Engineer: The target is an Sm domain-containing protein from the TACK group of archaea, and the site lies along an exposed edge of its β-sheet.

Target sequence: MPSEPLKLLFRSVNKTIIVKLKDGSEYMGRLIKCDPTMNLTMTDTQELNNNGDIKTKFGKVLIRGNNILYIKTDL

Starting design, an 88-residue minibinder: MKEEKIINLIISYKTKDGEKEETFQIPLEELKKGKVTYKYLLKNFKKNPKLKPGGINVAIIVDADTLKEAEKEINEMLKKLIELYKNQ

Predicted structure:
Amino acid sequence: MPSEPLKLLFRSVNKTIIVKLKDGSEYMGRLIKCDPTMNLTMTDTQELNNNGDIKTKFGKVLIRGNNILYIKTDL
Amino acid sequence: MKEEKIINLIISYKTKDGEKEETFQIPLEELKKGKVTYKYLLKNFKKNPKLKPGGINVAIIVDADTLKEAEKEINEMLKKLIELYKNQ
Repeated sequence: MPSEPLKLLFRSVNKTIIVKLKDGSEYMGRLIKCDPTMNLTMTDTQELNNNGDIKTKFGKVLIRGNNILYIKTDL
Repeated sequence: MKEEKIINLIISYKTKDGEKEETFQIPLEELKKGKVTYKYLLKNFKKNPKLKPGGINVAIIVDADTLKEAEKEINEMLKKLIELYKNQ
């Protein structure tokens, strides 16, 4: 049975999310896949700098779940 | 379309032993063949070329305890990327 945070994440598929990584980097884009270990596949994704401006644009970003500090799904 | 789609693949990994970001240019059709691992990239493609203008930027981001674990994680994420493009 998936945990409550995993259920919230699965409900966010096809929605825009913001992912903050442990190294301080931040990515905003559309979640297209996730799995029980919280590996994320995002599309149309932007890396944000410290003031919220776009640093880099990506077609796809794949993030291993152990990098994740938090995910914002209620944008 | 006669133009080959190019992936600008950016692999970022951070471990207690080191931190690296490495870029490869790989044709989408070659990625879809399913033989691409981290070692395959190192053997067959130039490391850290300038990004191809018009290419598709794809990032794989892992954090592991060691470089050996990072390679394992990169390979797992490469498999997921391959499946993603095969199922497009």

How do they fit together?

Analyst: The binder's third strand pairs with the target's backbone from G59 to R64, and its third helix lies across the target's L62 and R64. Every structure and binding effect described here is a computational prediction, with no measurement behind it.

Engineer: Each mutation is in the binder, and each variant is compared with its parent, the best design so far. What does I60F/I61E do in the pairing strand?

Analyst: It underperforms badly in silico, with no reliable pose. In the parent, I60 only grazes the target's L62, while I61 rests on the target's L21 and Y27 and hydrogen-bonds through its backbone. A charge probably suits that hydrophobic patch poorly, though the bulkier F60 may share the blame.

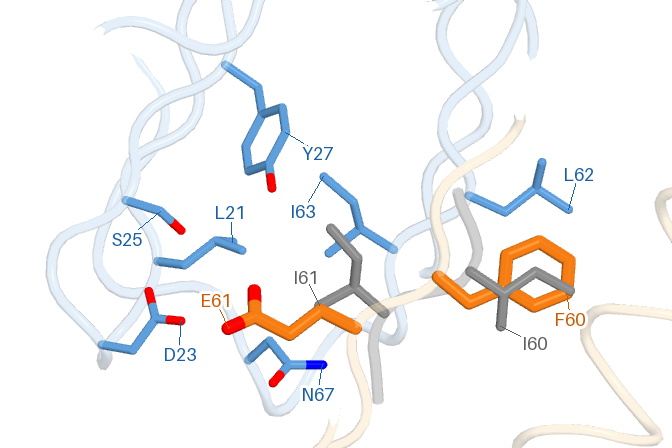
I60F/I61E laid onto the parent's pose near target L21, Y27 and L62, with old side chains gray, new ones orange and target residues blue. Throughout, dashed lines are the polar contacts of just the one model drawn; the text counts only contacts that most of the models share.

Engineer: And L84->E, in the third helix?

Analyst: That is predicted to weaken binding, and the pose becomes uncertain. L84 lies against the target's I32 and K60. Glutamate could in principle pair with the lysine, but leucine's nonpolar surface seems to matter more.

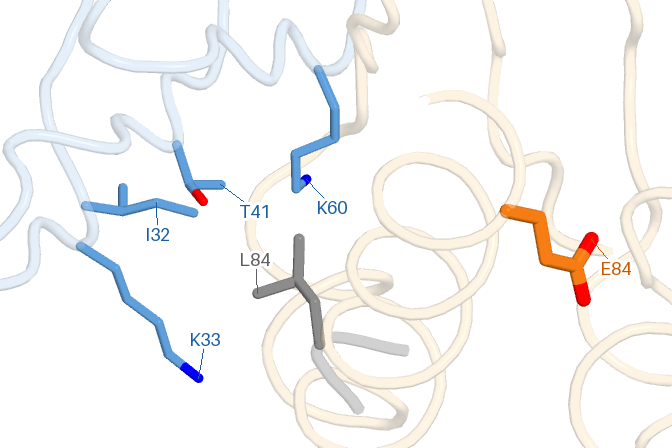
L84->E laid onto the parent's pose, with target I32, K33, T41 and K60.

Engineer: What about N57->D, in the strand?

Analyst: It is expected to be a weaker binder, and cannot be placed with confidence. N57 hydrogen-bonds to the backbone of the target's K57 and leans on its F58. Aspartate is similar in size, so its charge may be the problem, although the contacts don't show why.

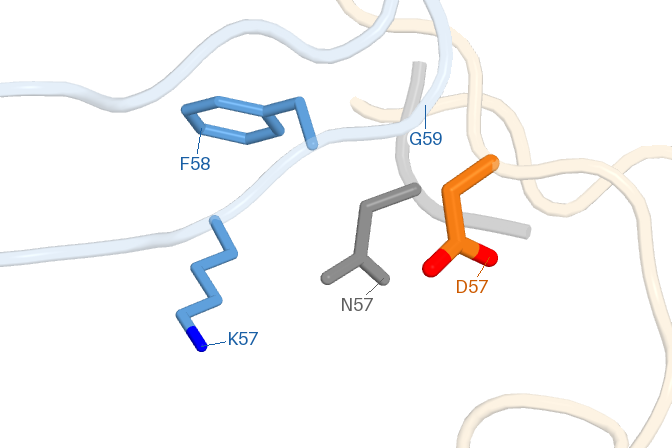
N57->D beside target K57, F58 and G59.

Engineer: How does E76->K fare in the helix?

Analyst: The modelled interface deteriorates, leaving no dependable pose. E76 only brushes the target's R64, but a lysine there would put one positive charge near another, which plausibly costs more than so light a contact suggests.

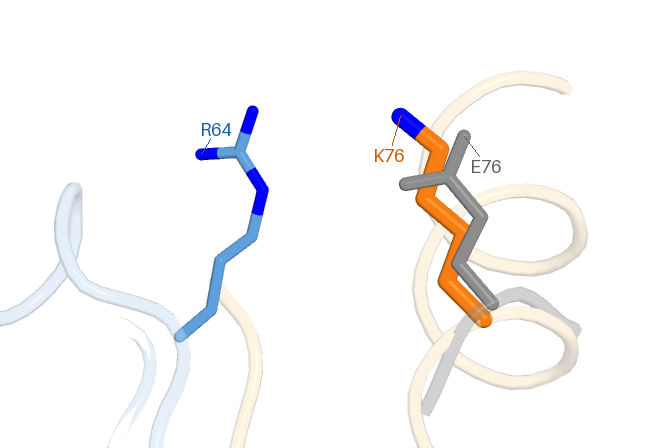
E76->K with target R64.

Engineer: What happens with D63->G/K80->Q, in the loop after the strand and in the helix?

Analyst: This variant outperforms the parent in silico and takes its place. D63 has a backbone hydrogen bond to the target's N66 and rests against N67, whereas G63 bonds to both through its backbone. Q80 gives up the lysine's salt bridge to target D35 and its contact with N39, and merely skims T41 and L62. The binder's Y85 also settles onto target K60. Glycine's flexibility may help the loop fit, but neither mutation can be credited alone.

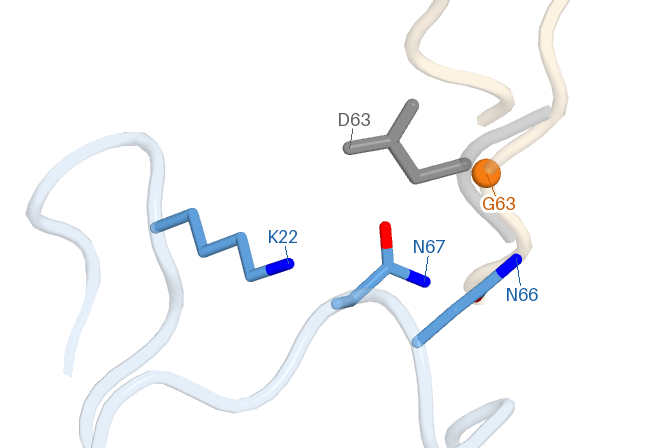
D63->G with target K22, N66 and N67.

Engineer: What does N57->D do on this new parent?

Analyst: It is predicted to weaken binding sharply, again with no trustworthy pose. The parent's N57 still meets the target's K57 and F58, so aspartate appears unwelcome here in either background.

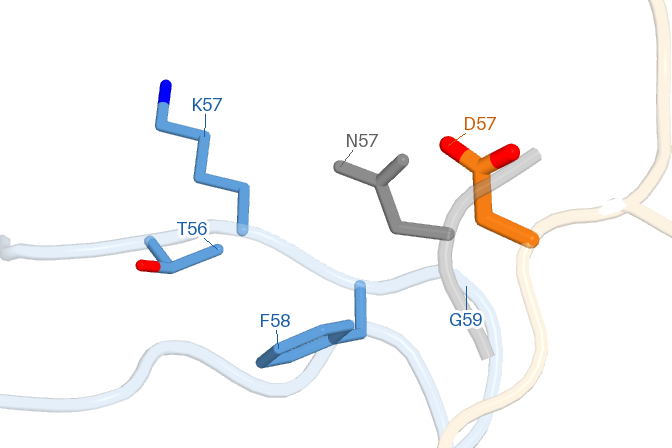
N57->D with target T56, K57, F58 and G59.

Engineer: And M77->T, in the helix?

Analyst: That is expected to hurt. Methionine reaches across the target's L62, I63 and R64, while threonine touches only L62. The binder's E73 also stops packing against target R64, and its Y85 leaves target K60. A short, branched side chain apparently cannot fill the space between helix and target.

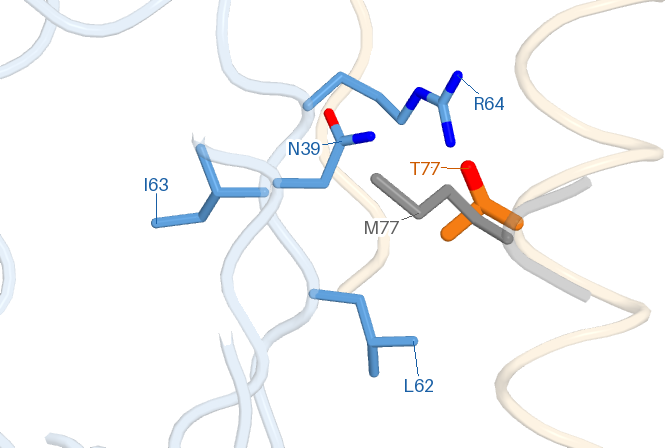
M77->T with target N39, L62, I63 and R64.

Engineer: What comes of N57->G?

Analyst: The modelled interface deteriorates severely, and the binder's placement is in doubt. Glycine leaves no side chain to lie against the target's F58. It also loosens the backbone, which could unsettle the pairing with target G59 and K60.

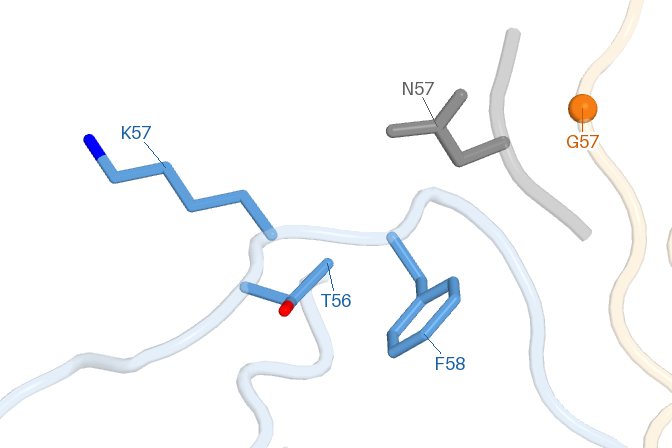
N57->G with target T56, K57 and F58.

Engineer: How about A59->Q/Y85->Q, in the strand and the helix?

Analyst: This is expected to be a much weaker binder, with no convincing pose. A59 sits against the target's F58 and V61 in the middle of the strand pairing, and Y85 covers target K60. Either replacement could be responsible, so this does not show that position 59 must stay small.

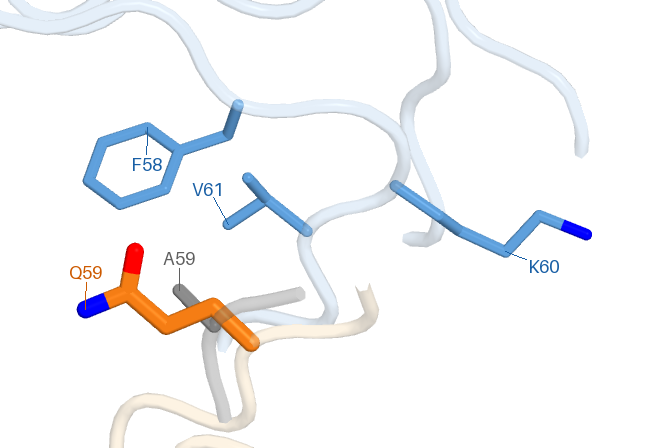
A59->Q with target F58, K60 and V61.

Engineer: And V62->I/Q80->Y, in the loop and the helix?

Analyst: The pair underperforms in silico. I62 leans on the target's R64 just as valine does. Y80 trades glutamine's faint contacts for a hydrogen bond and packing with target K33. That looks like a gain, so the contacts don't explain the result, and the two mutations cannot be separated.

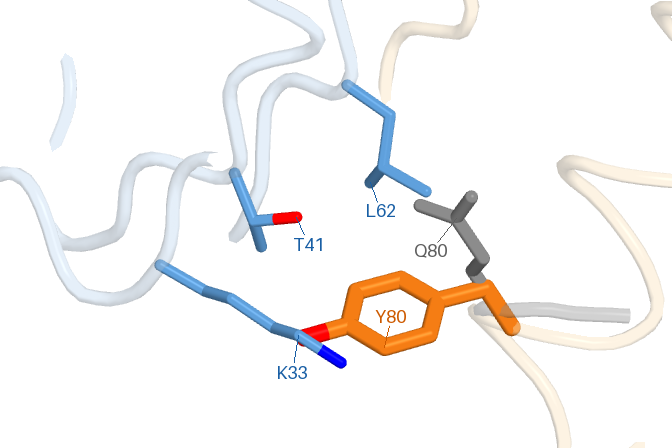
Q80->Y with target K33, T41 and L62.

Engineer: What does G63->A do to the loop?

Analyst: It is predicted to weaken binding. Alanine keeps the backbone hydrogen bond to the target's N66 but loses the one to N67, and the binder's Y85 slips off target K60. Since aspartate also lacks that N67 bond, the loop may favor a shape that glycine adopts more easily.

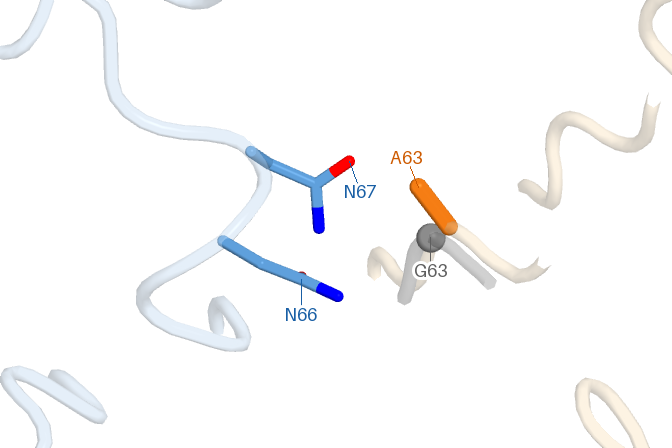
G63->A with target N66 and N67.

Engineer: What about A59->K, in the strand?

Analyst: The modelled interface improves, and this variant becomes the parent. Lysine preserves alanine's backbone bonds to the target's K60 and L62 and its contact with F58 and V61, then adds a hydrogen bond to target Y27. Its long hydrocarbon stem likely suits the nonpolar surface while its amine reaches the tyrosine hydroxyl.

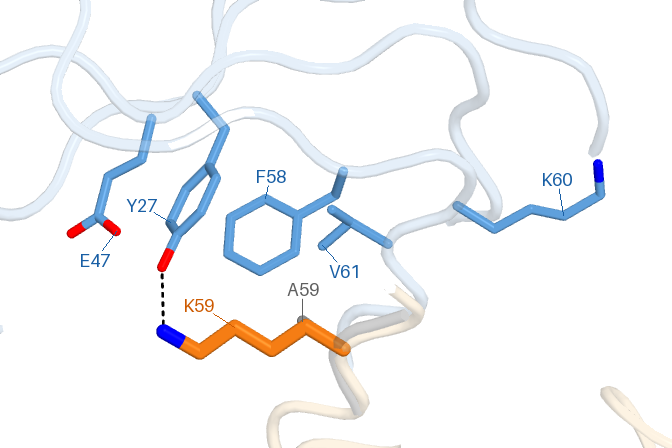
A59->K with target Y27, E47, F58, K60 and V61.

Engineer: How does L84->H compare?

Analyst: It is expected to be a weaker binder. Histidine lies against the target's K60, as leucine does, and even adds a hydrogen bond to it. The contacts alone don't account for the decline, but together with the glutamate result it suggests that this position prefers a nonpolar side chain.

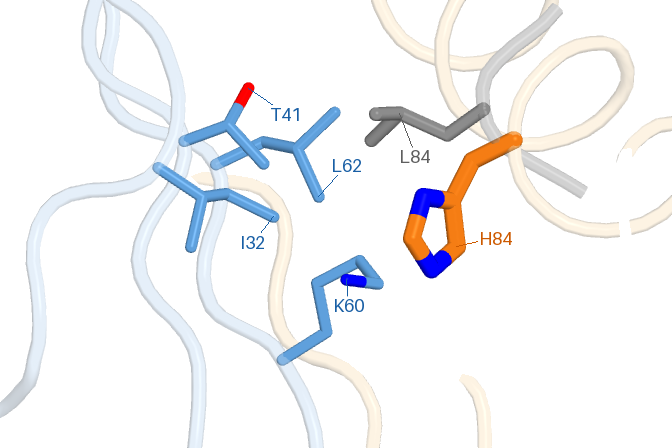
L84->H with target I32, T41, K60 and L62.

Engineer: And N57->Y?

Analyst: Predicted binding is essentially unchanged, so the parent keeps N57. Tyrosine drops the hydrogen bond to the backbone of target K57, yet still rests on F58 and maintains the pairing with G59 and K60. That bond therefore seems dispensable. Across the residues seen here, the common need may be an uncharged side chain large enough to meet the target's F58.

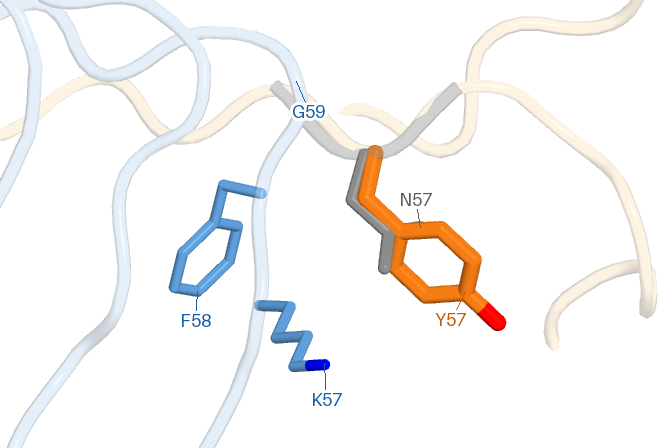
N57->Y with target K57, F58 and G59.

Engineer: What does Q80->E do in the helix?

Analyst: It is predicted to strengthen binding greatly, and this variant is the new parent. Glutamine only grazes the target's D35, N39 and L62. Glutamate forms a salt bridge with target K33, hydrogen-bonds to T41 and sits against L62. The two side chains have nearly the same shape, so the negative charge probably drives the gain.

Nearby, the binder's I60 now rests on target L62, its I61 meets target N67, and its V62 makes a backbone hydrogen bond to that same asparagine. These gains seem to outweigh the loss of binder I10's contact with target F58 and binder N57's backbone bond to target K60.

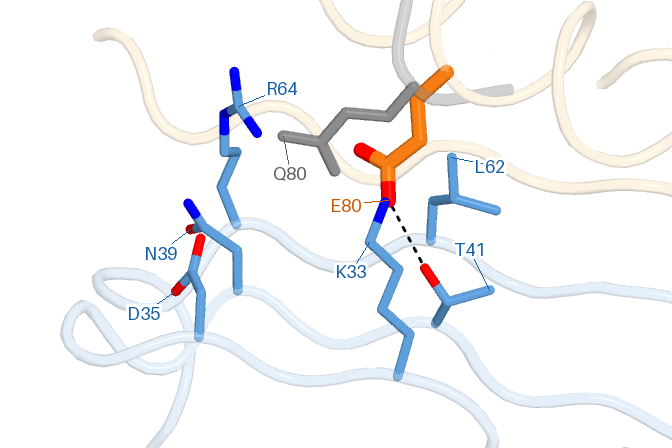
Q80->E with target K33, D35, N39, T41, L62 and R64.

Engineer: And its neighbor, L81->F?

Analyst: That is expected to hurt, so L81 stays. Both side chains lie on the target's L62. With phenylalanine, the binder's I10 regains target F58, but its Y85 loses target K60. The larger ring may nudge the helix, although the contacts give no firm explanation.

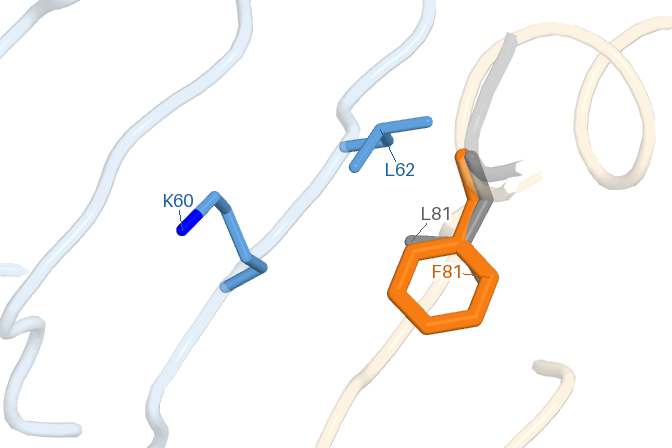
L81->F with target K60 and L62.

Engineer: Which design comes out best overall?

Analyst: The one carrying A59->K/D63->G/K80->E relative to the start. It outperforms the starting design by a wide margin in silico, and its interface is predicted with confidence.

Final sequence: MKEEKIINLIISYKTKDGEKEETFQIPLEELKKGKVTYKYLLKNFKKNPKLKPGGINVKIIVGADTLKEAEKEINEMLKELIELYKNQ

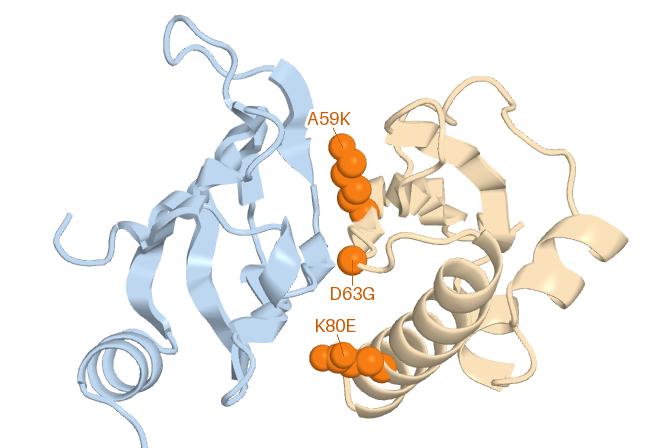
The whole final complex, with the target pale blue, the binder pale orange and side chains that differ from the start as orange spheres.

Engineer: So what does this target want from a binder?

Analyst: The predictions favor a strand paired with the target's exposed edge. On the binder, that means asparagine or tyrosine at 57 against target F58, lysine at 59 reaching target Y27, and hydrophobic I61 over target L21 and Y27. Glycine at 63 appears to help the following loop meet target N66 and N67.

In the binder's helix, they favor a long, nonpolar M77 across target L62, I63 and R64, with leucines at 81 and 84, and Y85 resting on target K60. Acidic side chains answer the target's positive charges: E73 and E76 pair with R64, and E80, the largest single predicted gain, pairs with K33.

The predictions argue against aspartate or glycine at binder position 57, alanine at 63, lysine at 76, threonine at 77, phenylalanine at 81, and glutamate or histidine at 84. An added hydrogen bond is not enough by itself, and seems most useful when the side chain also suits the surface beneath it.